# Editing a minibinder against a DUF6984 protein

The target is a DUF6984 domain-containing protein from Gammaproteobacteria.

Target sequence: MRSPSSKEVQILSLLLKKAGLDFCATTLEVEPMNDGRMGSLKIGKNHELRSFGSQVAEEQYTDNDGVPFIASLYLDKEGMPYELDIWKVDFSETEVLNGNS

Starting binder sequence: NSFKEENERRVKELNAMLYILVVEFEGKPKEAIQEYVEKIKKLIGKIVFEEYIKQGFIRKYTRKAAASKNPALAEGLLEVVAVLEAQ

Structure prediction before any mutation:
């Protein structure tokens, strides 16, 4: 687990606000998923012991290569942040999340 | 164009069709959903998936099925997931 990067914080903070949730993105612990470097994250400890509950927010972004991606915030069944899903429409690496930005 | 390029085009087409299913079919009747799902299943049969892409589709659409308030849409999405898992 690690702290989120600056760009990850920006995306998570927007989604938390859209969902009306009072979590601070900088205090979340994250772990990258094996998704071809699109940038999806597991959120919080014991992810394997927790279950998907709901999608509570999403937002569309345009990556540096001009290709759109959708960021979605998921909660577990207890209502805690669970996953950040990054879904780039051509499945390429998400440059804004993997570069020196 | 190579087989790789045609296969990549089909993966992008699959992504677009699944996006439409999720966004536009939440309020549709079962028969319309089933007809569209059959088109998606036929397209999947033409694709050779890289494992991380297949797992990405499975994860995303399993979650969309769980979030859907339309039982027929949820069932259709899980049917698509089952076909992907069989690849």
């Amino acid at each position: 687990m690690r702290s989120p990067s600056s760009k990850e914080v920006q995306i998570l903070s927007l989604l938390l606000k859209k969902a009306g949730l009072d979590f601070c993105a900088t205090t979340l612990e994250v772990e990258p998923m094996n998704d071809g470097r699109m940038g999806s994250l597991k959120i919080g400890k014991n992810h394997e012991l927790r279950s998907f509950g709901s999608q509570v927010a999403e937002e569309q972004y345009t990556d540096n290569d001009g290709v759109p991606f959708i960021a979605s915030l998921y909660l577990d069944k207890e209502g805690m942040p669970y996953e950040l899903d990054i879904w780039k429409v051509d499945f390429s690496e998400t440059e804004v999340l993997n570069g020196n930005s | 164009n190579s087989f790789k390029e045609e296969n990549e085009r089909r993966v992008k087409e699959l992504n677009a069709m699944l996006y439409i299913l999720v966004v536009e079919f939440e309020g549709k009747p079962k028969e319309a959903i089933q007809e569209y799902v059959e088109k998606i299943k036929k397209l999947i049969g033409k694709i050779v998936f890289e494992e991380y892409i297949k797992q990405g589709f499975i994860r995303k659409y399993t979650r969309k099925a769980a979030a859907s308030k339309n039982p027929a849409l949820a069932e259709g999405l899980l049917e698509v997931v089952a076909v992907l898992e069989a690849q």

All structures and outcomes here come from computed predictions, not from measurements.

## 1. Arginine 63 to asparagine

Arg63, on the binder's third helix, rests against the target's Phe52 and Tyr74 and forms a salt bridge with its Glu83. Does changing arginine 63 to asparagine strengthen or weaken the complex?

It is predicted to weaken it, so the parent sequence, meaning the best design so far, stays unchanged. The variant cannot be placed reliably on the target. Short, neutral asparagine probably can neither span the aromatic rings nor replace the charge pair.

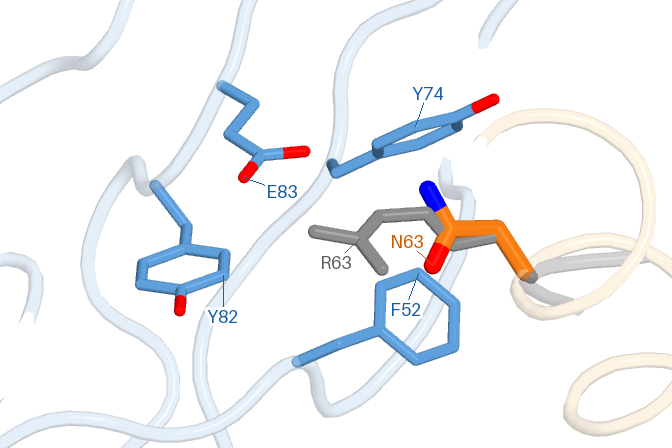
Arginine 63 (gray) to asparagine (orange), with the variant laid onto the parent's pose and target Phe52, Tyr74, Tyr82 and Glu83 in blue. Each close-up shows one of several predicted models, with close polar atoms joined by dashes; the text follows the consensus of the predictions, so the two can differ.

## 2. Arginine 63 to valine

Is changing binder arginine 63 to valine, beside the same target Phe52, Tyr74 and Glu83, harmful or helpful?

Harmful, the prediction suggests, and the edit is dropped. Again no dependable pose emerges. A hydrophobic side chain might seem suited to aromatic neighbors, but this site appears to need arginine's reach, its charge, or both.

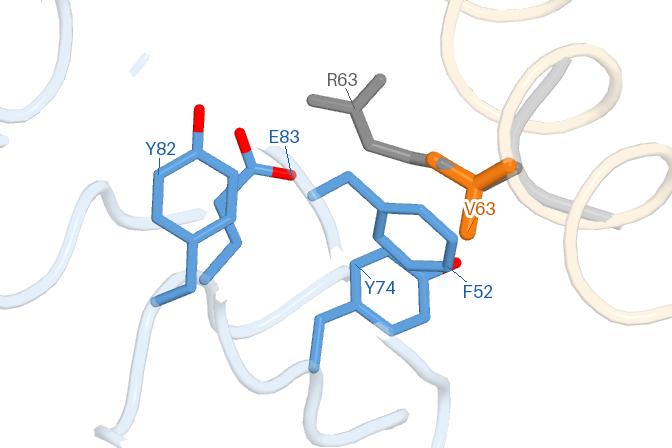
Arginine 63 to valine, laid onto the parent's pose beside target Phe52, Tyr74, Tyr82 and Glu83.

## 3. Tyrosine 52 to glutamate

Tyr52, on the binder's third helix, lies against target Asp35 and Gly36. Does predicted binding get worse or better with the tyrosine 52 to glutamate variant?

Better, most likely, and this variant becomes the parent sequence. Glu52 has no lasting partner in this model. Elsewhere, binder Tyr19 picks up target Pro68 and Phe69, binder Val23 meets target Ile70, and binder Lys12 eases away from target Asp90. Removing the bulky ring may let the binder settle differently.

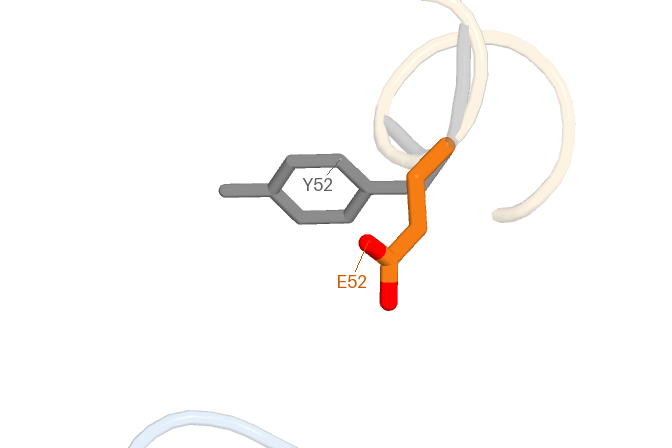
Tyrosine 52 to glutamate, with the old binder laid onto the new pose and no target residue near enough to draw.

## 4. Valine 22 to alanine

Val22, on the binder's first helix, touches target Trp87. Is it correct to say that the valine 22 to alanine variant outperforms the parent sequence?

No, it is predicted to underperform and is set aside. Ala22 makes no consistent contact, probably because a lone methyl group cannot reach the tryptophan ring. The newly gained contacts of binder Tyr19 and Val23 also disappear, while binder Lys12 and Ile53 meet target Asp90 and Phe91, respectively.

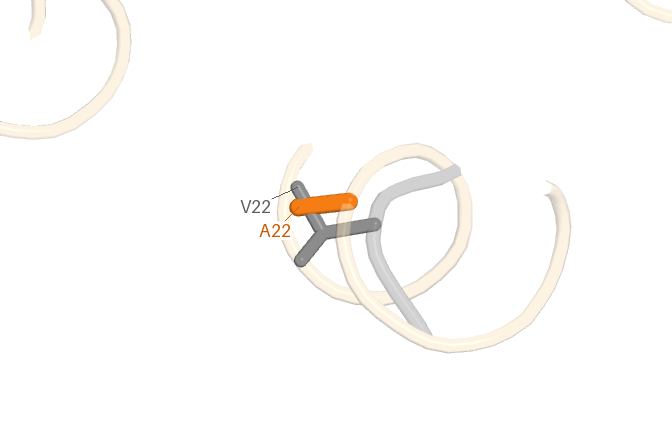
Valine 22 to alanine, with the old binder laid onto the new pose and no target residue within drawing range.

## 5. Lysine 64 to asparagine

Lys64, on the binder's third helix, hydrogen-bonds to the target's Gln55 and Ser72, forms a salt bridge with its Glu58 and leans on its Trp87. How is binding affected by changing lysine 64 to asparagine?

Very negatively, by prediction, and the edit is discarded. The binder's placement becomes uncertain. Lysine offers a hydrocarbon stem for the ring and a charged tip for the polar groups, a combination that asparagine presumably cannot imitate.

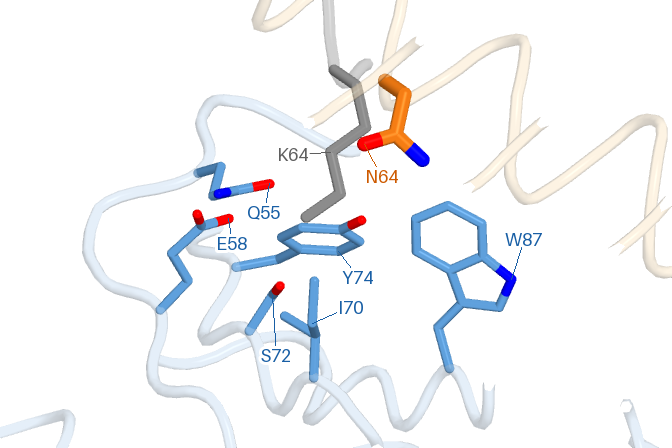
Lysine 64 to asparagine, among target Gln55, Glu58, Ile70, Ser72, Tyr74 and Trp87.

## 6. Asparagine 15 to methionine

Asn15, on the binder's first helix, hydrogen-bonds to target Trp87 and the backbone of target Lys88 and Val89, and also touches target Phe91. What does changing asparagine 15 to methionine do to the strength of the complex?

It greatly weakens the modelled complex, and the parent sequence stands. No trustworthy pose is found. Methionine lacks the amide that makes those hydrogen bonds, so it may cover polar target atoms without satisfying them.

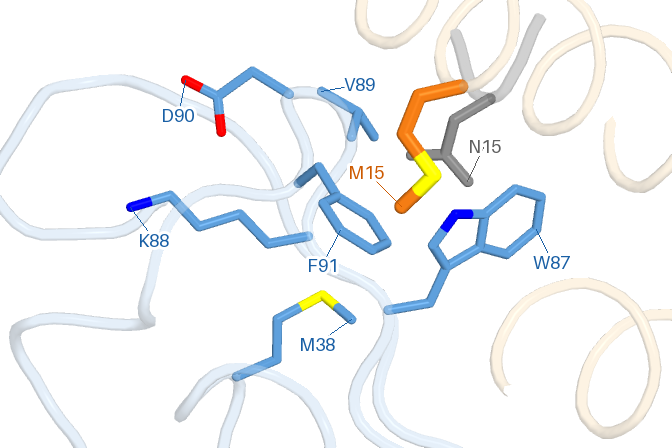
Asparagine 15 to methionine, with target Met38, Trp87, Lys88, Val89, Asp90 and Phe91.

## 7. Lysine 64 to glutamine

Binder Lys64 still engages target Gln55, Glu58, Ser72 and Trp87. Does changing lysine 64 to glutamine strengthen or weaken the complex?

It is predicted to weaken it severely, so lysine stays. This variant also lacks a reliable pose. Glutamine is longer than asparagine and can donate hydrogen bonds, so the poor showing of both amides points to a need for positive charge, perhaps along with lysine's full length.

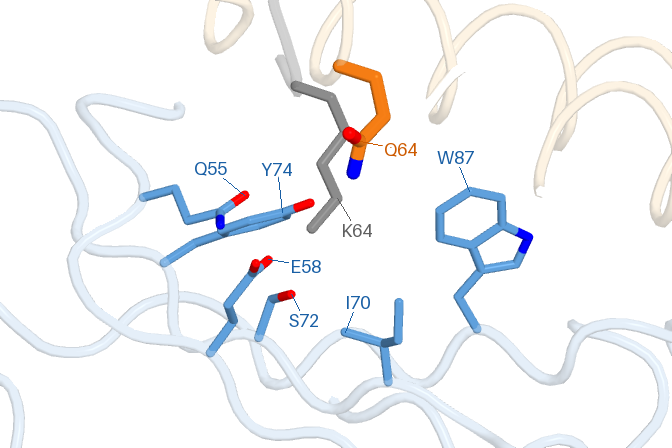
Lysine 64 to glutamine, among target Gln55, Glu58, Ile70, Ser72, Tyr74 and Trp87.

## 8. Phenylalanine 57 to leucine

Phe57, on the binder's third helix, sits against target Phe91. Is changing phenylalanine 57 to leucine harmful or helpful?

Apparently harmful to predicted binding, and the edit is not kept. Leu57 still reaches Phe91, and binder Ala66 gains target Phe52, but binder Tyr19 loses target Pro68 and Phe69, and binder Val23 loses target Ile70. A flat aromatic ring may fit against Phe91 better than a branched side chain does.

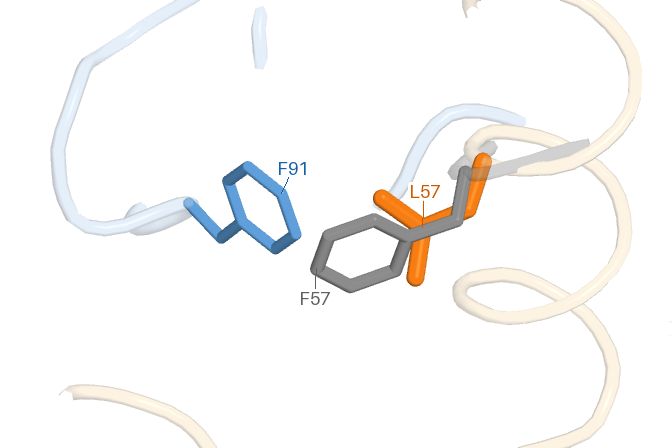
Phenylalanine 57 to leucine beside target Phe91, with the old binder laid onto the new pose.

## 9. Valine 22 to methionine

Binder Val22 rests on target Trp87. Does binding get worse or better with the valine 22 to methionine variant?

Worse, according to the prediction, so valine remains. Met22 keeps the contact with Trp87, while binder Tyr19 parts from target Pro68 and Phe69, and binder Val23 from target Ile70. Since both a smaller and a longer side chain do worse, valine's compact shape seems to suit this space.

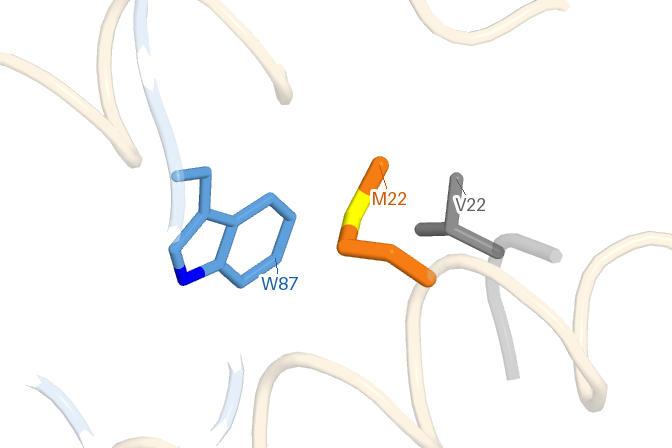
Valine 22 to methionine, next to target Trp87.

## 10. Tyrosine 19 to leucine

Tyr19, on the binder's first helix, spreads across target Pro68, Phe69, Ile70, Trp87 and Val89. Does the tyrosine 19 to leucine variant outperform the parent sequence?

No, its computed binding is weaker, and it is dropped. Its position on the target is unresolved. Leucine is hydrophobic but probably too small to cover the broad nonpolar patch that the ring occupies.

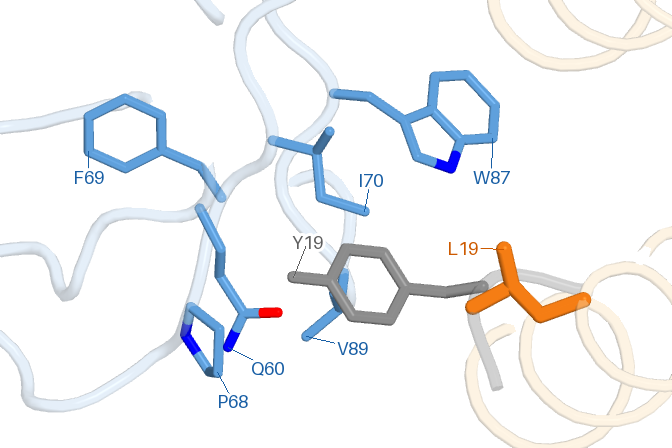
Tyrosine 19 to leucine, with target Gln60, Pro68, Phe69, Ile70, Trp87 and Val89.

## 11. Lysine 12 to arginine

Lys12, on the binder's first helix, only grazes Val89 and Asp90 in a target loop. How is binding affected by changing lysine 12 to arginine?

Positively, in the prediction, and the edit joins Glu52 in the parent sequence. Arg12 brushes the same residues and also target Phe91. Its broad, flat, charged end may suit an acid and an aromatic ring lying side by side, though such light contacts are thin evidence.

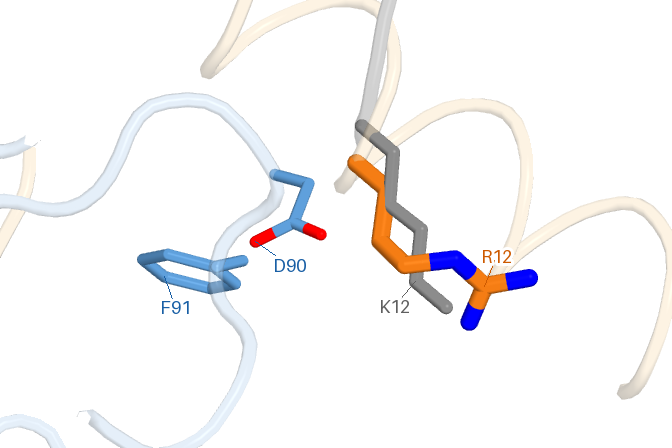
Lysine 12 to arginine, near target Asp90 and Phe91.

## 12. Valine 23 to threonine

Val23, on the binder's first helix, contacts target Ile70. What does changing valine 23 to threonine do to the strength of the complex?

It is expected to weaken it, and the edit is left behind. Thr23 still meets Ile70. Threonine has nearly valine's shape, so the likely cost is putting a polar hydroxyl in place of a methyl beside a hydrophobic partner.

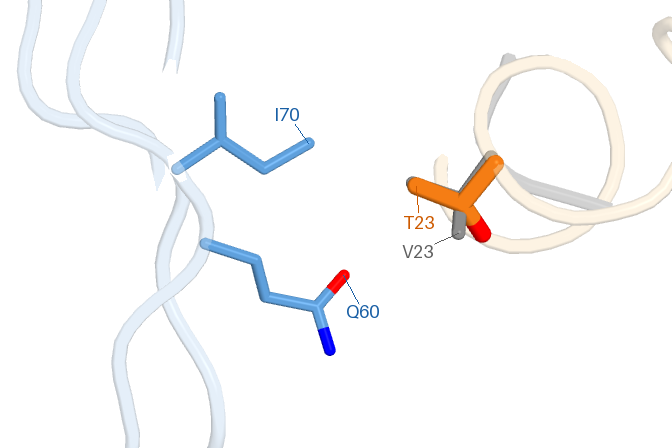
Valine 23 to threonine, near target Gln60 and Ile70.

## 13. Glycine 56 to aspartate

Gly56, on the binder's third helix, has no regular partner on the target. Is changing glycine 56 to aspartate harmful or helpful?

Harmful, going by the prediction, so glycine is retained. Asp56 has no partner either, and the contacts do not explain the result. One possibility is that added negative charge is unwelcome near a target face bearing several acidic residues.

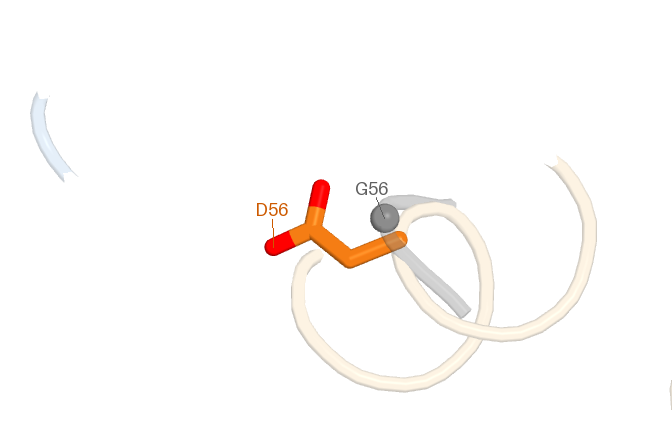
Glycine 56 to aspartate, with no target residue close enough to show.

## 14. Arginine 12 to tyrosine

Binder Arg12 lightly brushes target Val89, Asp90 and Phe91. Does predicted binding get worse or better with the arginine 12 to tyrosine variant?

Much worse, most likely, and arginine stays. Tyr12 does settle against Phe91, so a closer contact need not mean a better design. Lysine and arginine both offer a flexible, positively charged side chain near target Asp90, and losing that may outweigh the added packing.

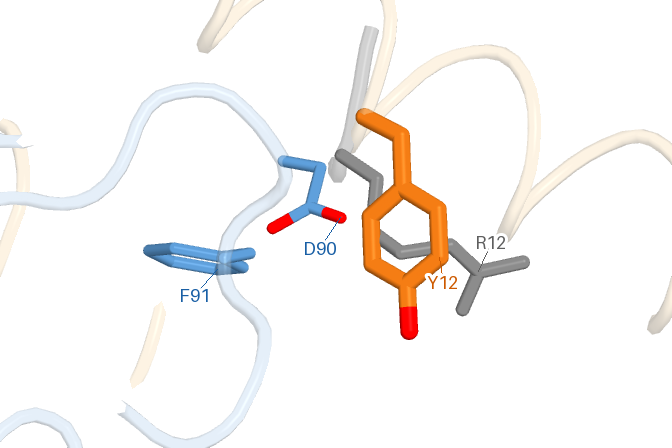
Arginine 12 to tyrosine, near target Asp90 and Phe91.

## 15. Arginine 63 to asparagine

With Glu52 and Arg12 now in the binder, its Arg63 still lies on target Phe52 and Tyr74 and pairs with target Glu83. Is it correct to say that the arginine 63 to asparagine variant outperforms this parent sequence?

No, it is predicted to fall far short and is discarded. As before, it has no convincing pose. The edits adopted since then apparently cannot make up for the lost salt bridge and aromatic packing.

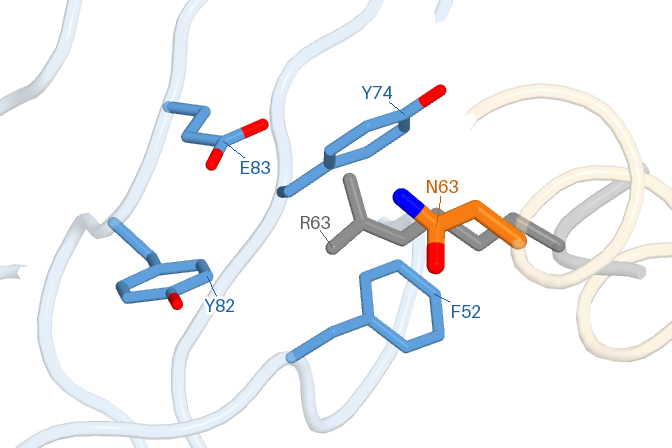
Arginine 63 to asparagine, with target Phe52, Tyr74, Tyr82 and Glu83.

## 16. Alanine 72 to valine

Ala72, on the binder's fourth helix, makes no sustained contact with the target. How is binding affected by changing alanine 72 to valine?

Negatively, as modelled, and the parent sequence is unchanged. Val72 also finds no partner, while binder Tyr19 loses target Pro68 and Phe69, and binder Val23 loses target Ile70. Valine is bulkier and less suited to helices than alanine, so the effect may be indirect, through the binder's own fold.

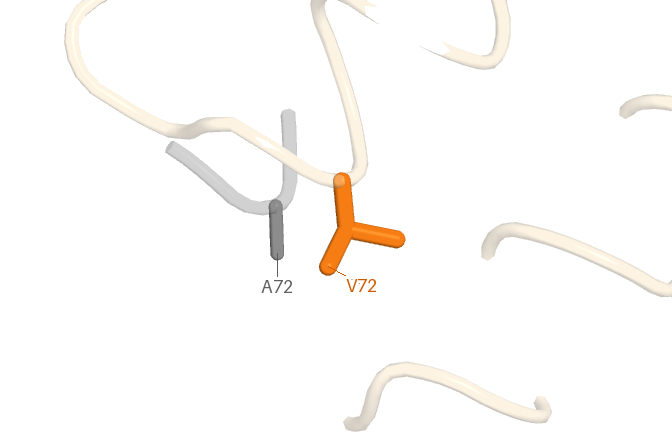
Alanine 72 to valine, with no target residue near enough to draw.

## 17. Leucine 18 to lysine

Leu18, on the binder's first helix, only just reaches target Trp87. What does changing leucine 18 to lysine do to the strength of the complex?

It sharply lowers the predicted strength, and the edit is rejected. Yet Lys18 lies against Trp87, binder Ile53 gains target Phe91, and binder Arg59 gains target Met33 and a salt bridge with target Glu83. Binder Tyr19 loses target Pro68 and Phe69, and binder Val23 loses target Ile70. Partly burying a charge in nonpolar surroundings may cost more than the new contacts return.

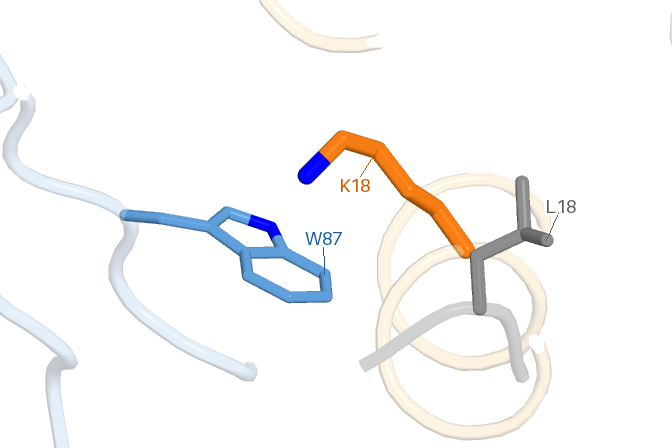
Leucine 18 to lysine, next to target Trp87.

## 18. Leucine 18 to methionine

Binder Leu18 remains in marginal contact with target Trp87. Does changing leucine 18 to methionine strengthen or weaken the complex?

It is predicted to strengthen it greatly, and the variant becomes the parent sequence. Met18 nestles against Trp87, binder Arg12 and Ile53 settle on target Phe91, and binder Arg59 meets target Met33. Binder Tyr19 and Val23 give up the same contacts as with lysine, so those seem dispensable. Because the two variants shift contacts so similarly, the likely difference is that methionine reaches the ring without bringing a charge.

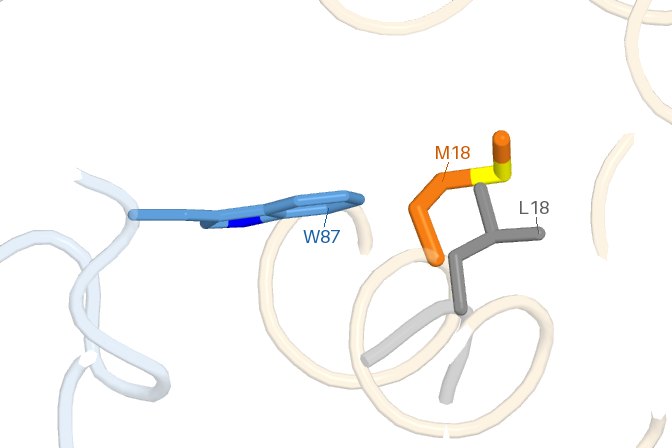
Leucine 18 to methionine, next to target Trp87.

## Which design comes out best?

The best design carries three edits: tyrosine 52 to glutamate, lysine 12 to arginine and leucine 18 to methionine. It is predicted to bind far better than the starting binder, and its interface is modelled with confidence. In this complex, binder Glu52 touches and hydrogen-bonds to target Asn34.

Final binder sequence: NSFKEENERRVRELNAMMYILVVEFEGKPKEAIQEYVEKIKKLIGKIVFEEEIKQGFIRKYTRKAAASKNPALAEGLLEVVAVLEAQ

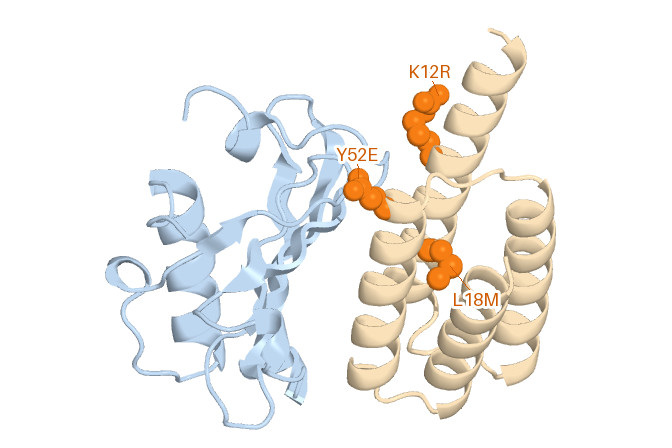
The whole final complex, with the target in pale blue, the binder in pale orange and the side chains that differ from the start as orange spheres.

## What does this target want from a binder?

The predictions favor a binder whose first and third helices surround target Trp87 and Phe91 with well-fitted, largely nonpolar side chains. Against Trp87, that means a flexible, uncharged Met18, a broad Tyr19 and a compact Val22, joined by Tyr61. Against Phe91, it means an aromatic Phe57, accompanied by Val11 and Ile53. Binder Val11, Ile53 and Tyr61 are never edited, so their roles rest on contacts alone.

They also favor specific polar partners around this patch. Binder Asn15 supplies an amide for target Trp87 and the adjoining backbone. Long, positive side chains match the target's acids: binder Arg63 with Glu83, binder Lys64 with Glu58 and the untested binder Lys60 with Asp85. Of the residues tried, arginine does best at binder position 12, and glutamate is preferred to tyrosine at binder position 52.

The binder edits to avoid, by these predictions, are removing positive charge at 12, 63 or 64, introducing it at 18, and giving up the amide at 15. Smaller penalties follow from replacing the rings at 19 or 57 with leucine, resizing Val22 or making Val23 polar. Even without steady target contacts, binder positions 56 and 72 fare better as small glycine and alanine than as aspartate and valine.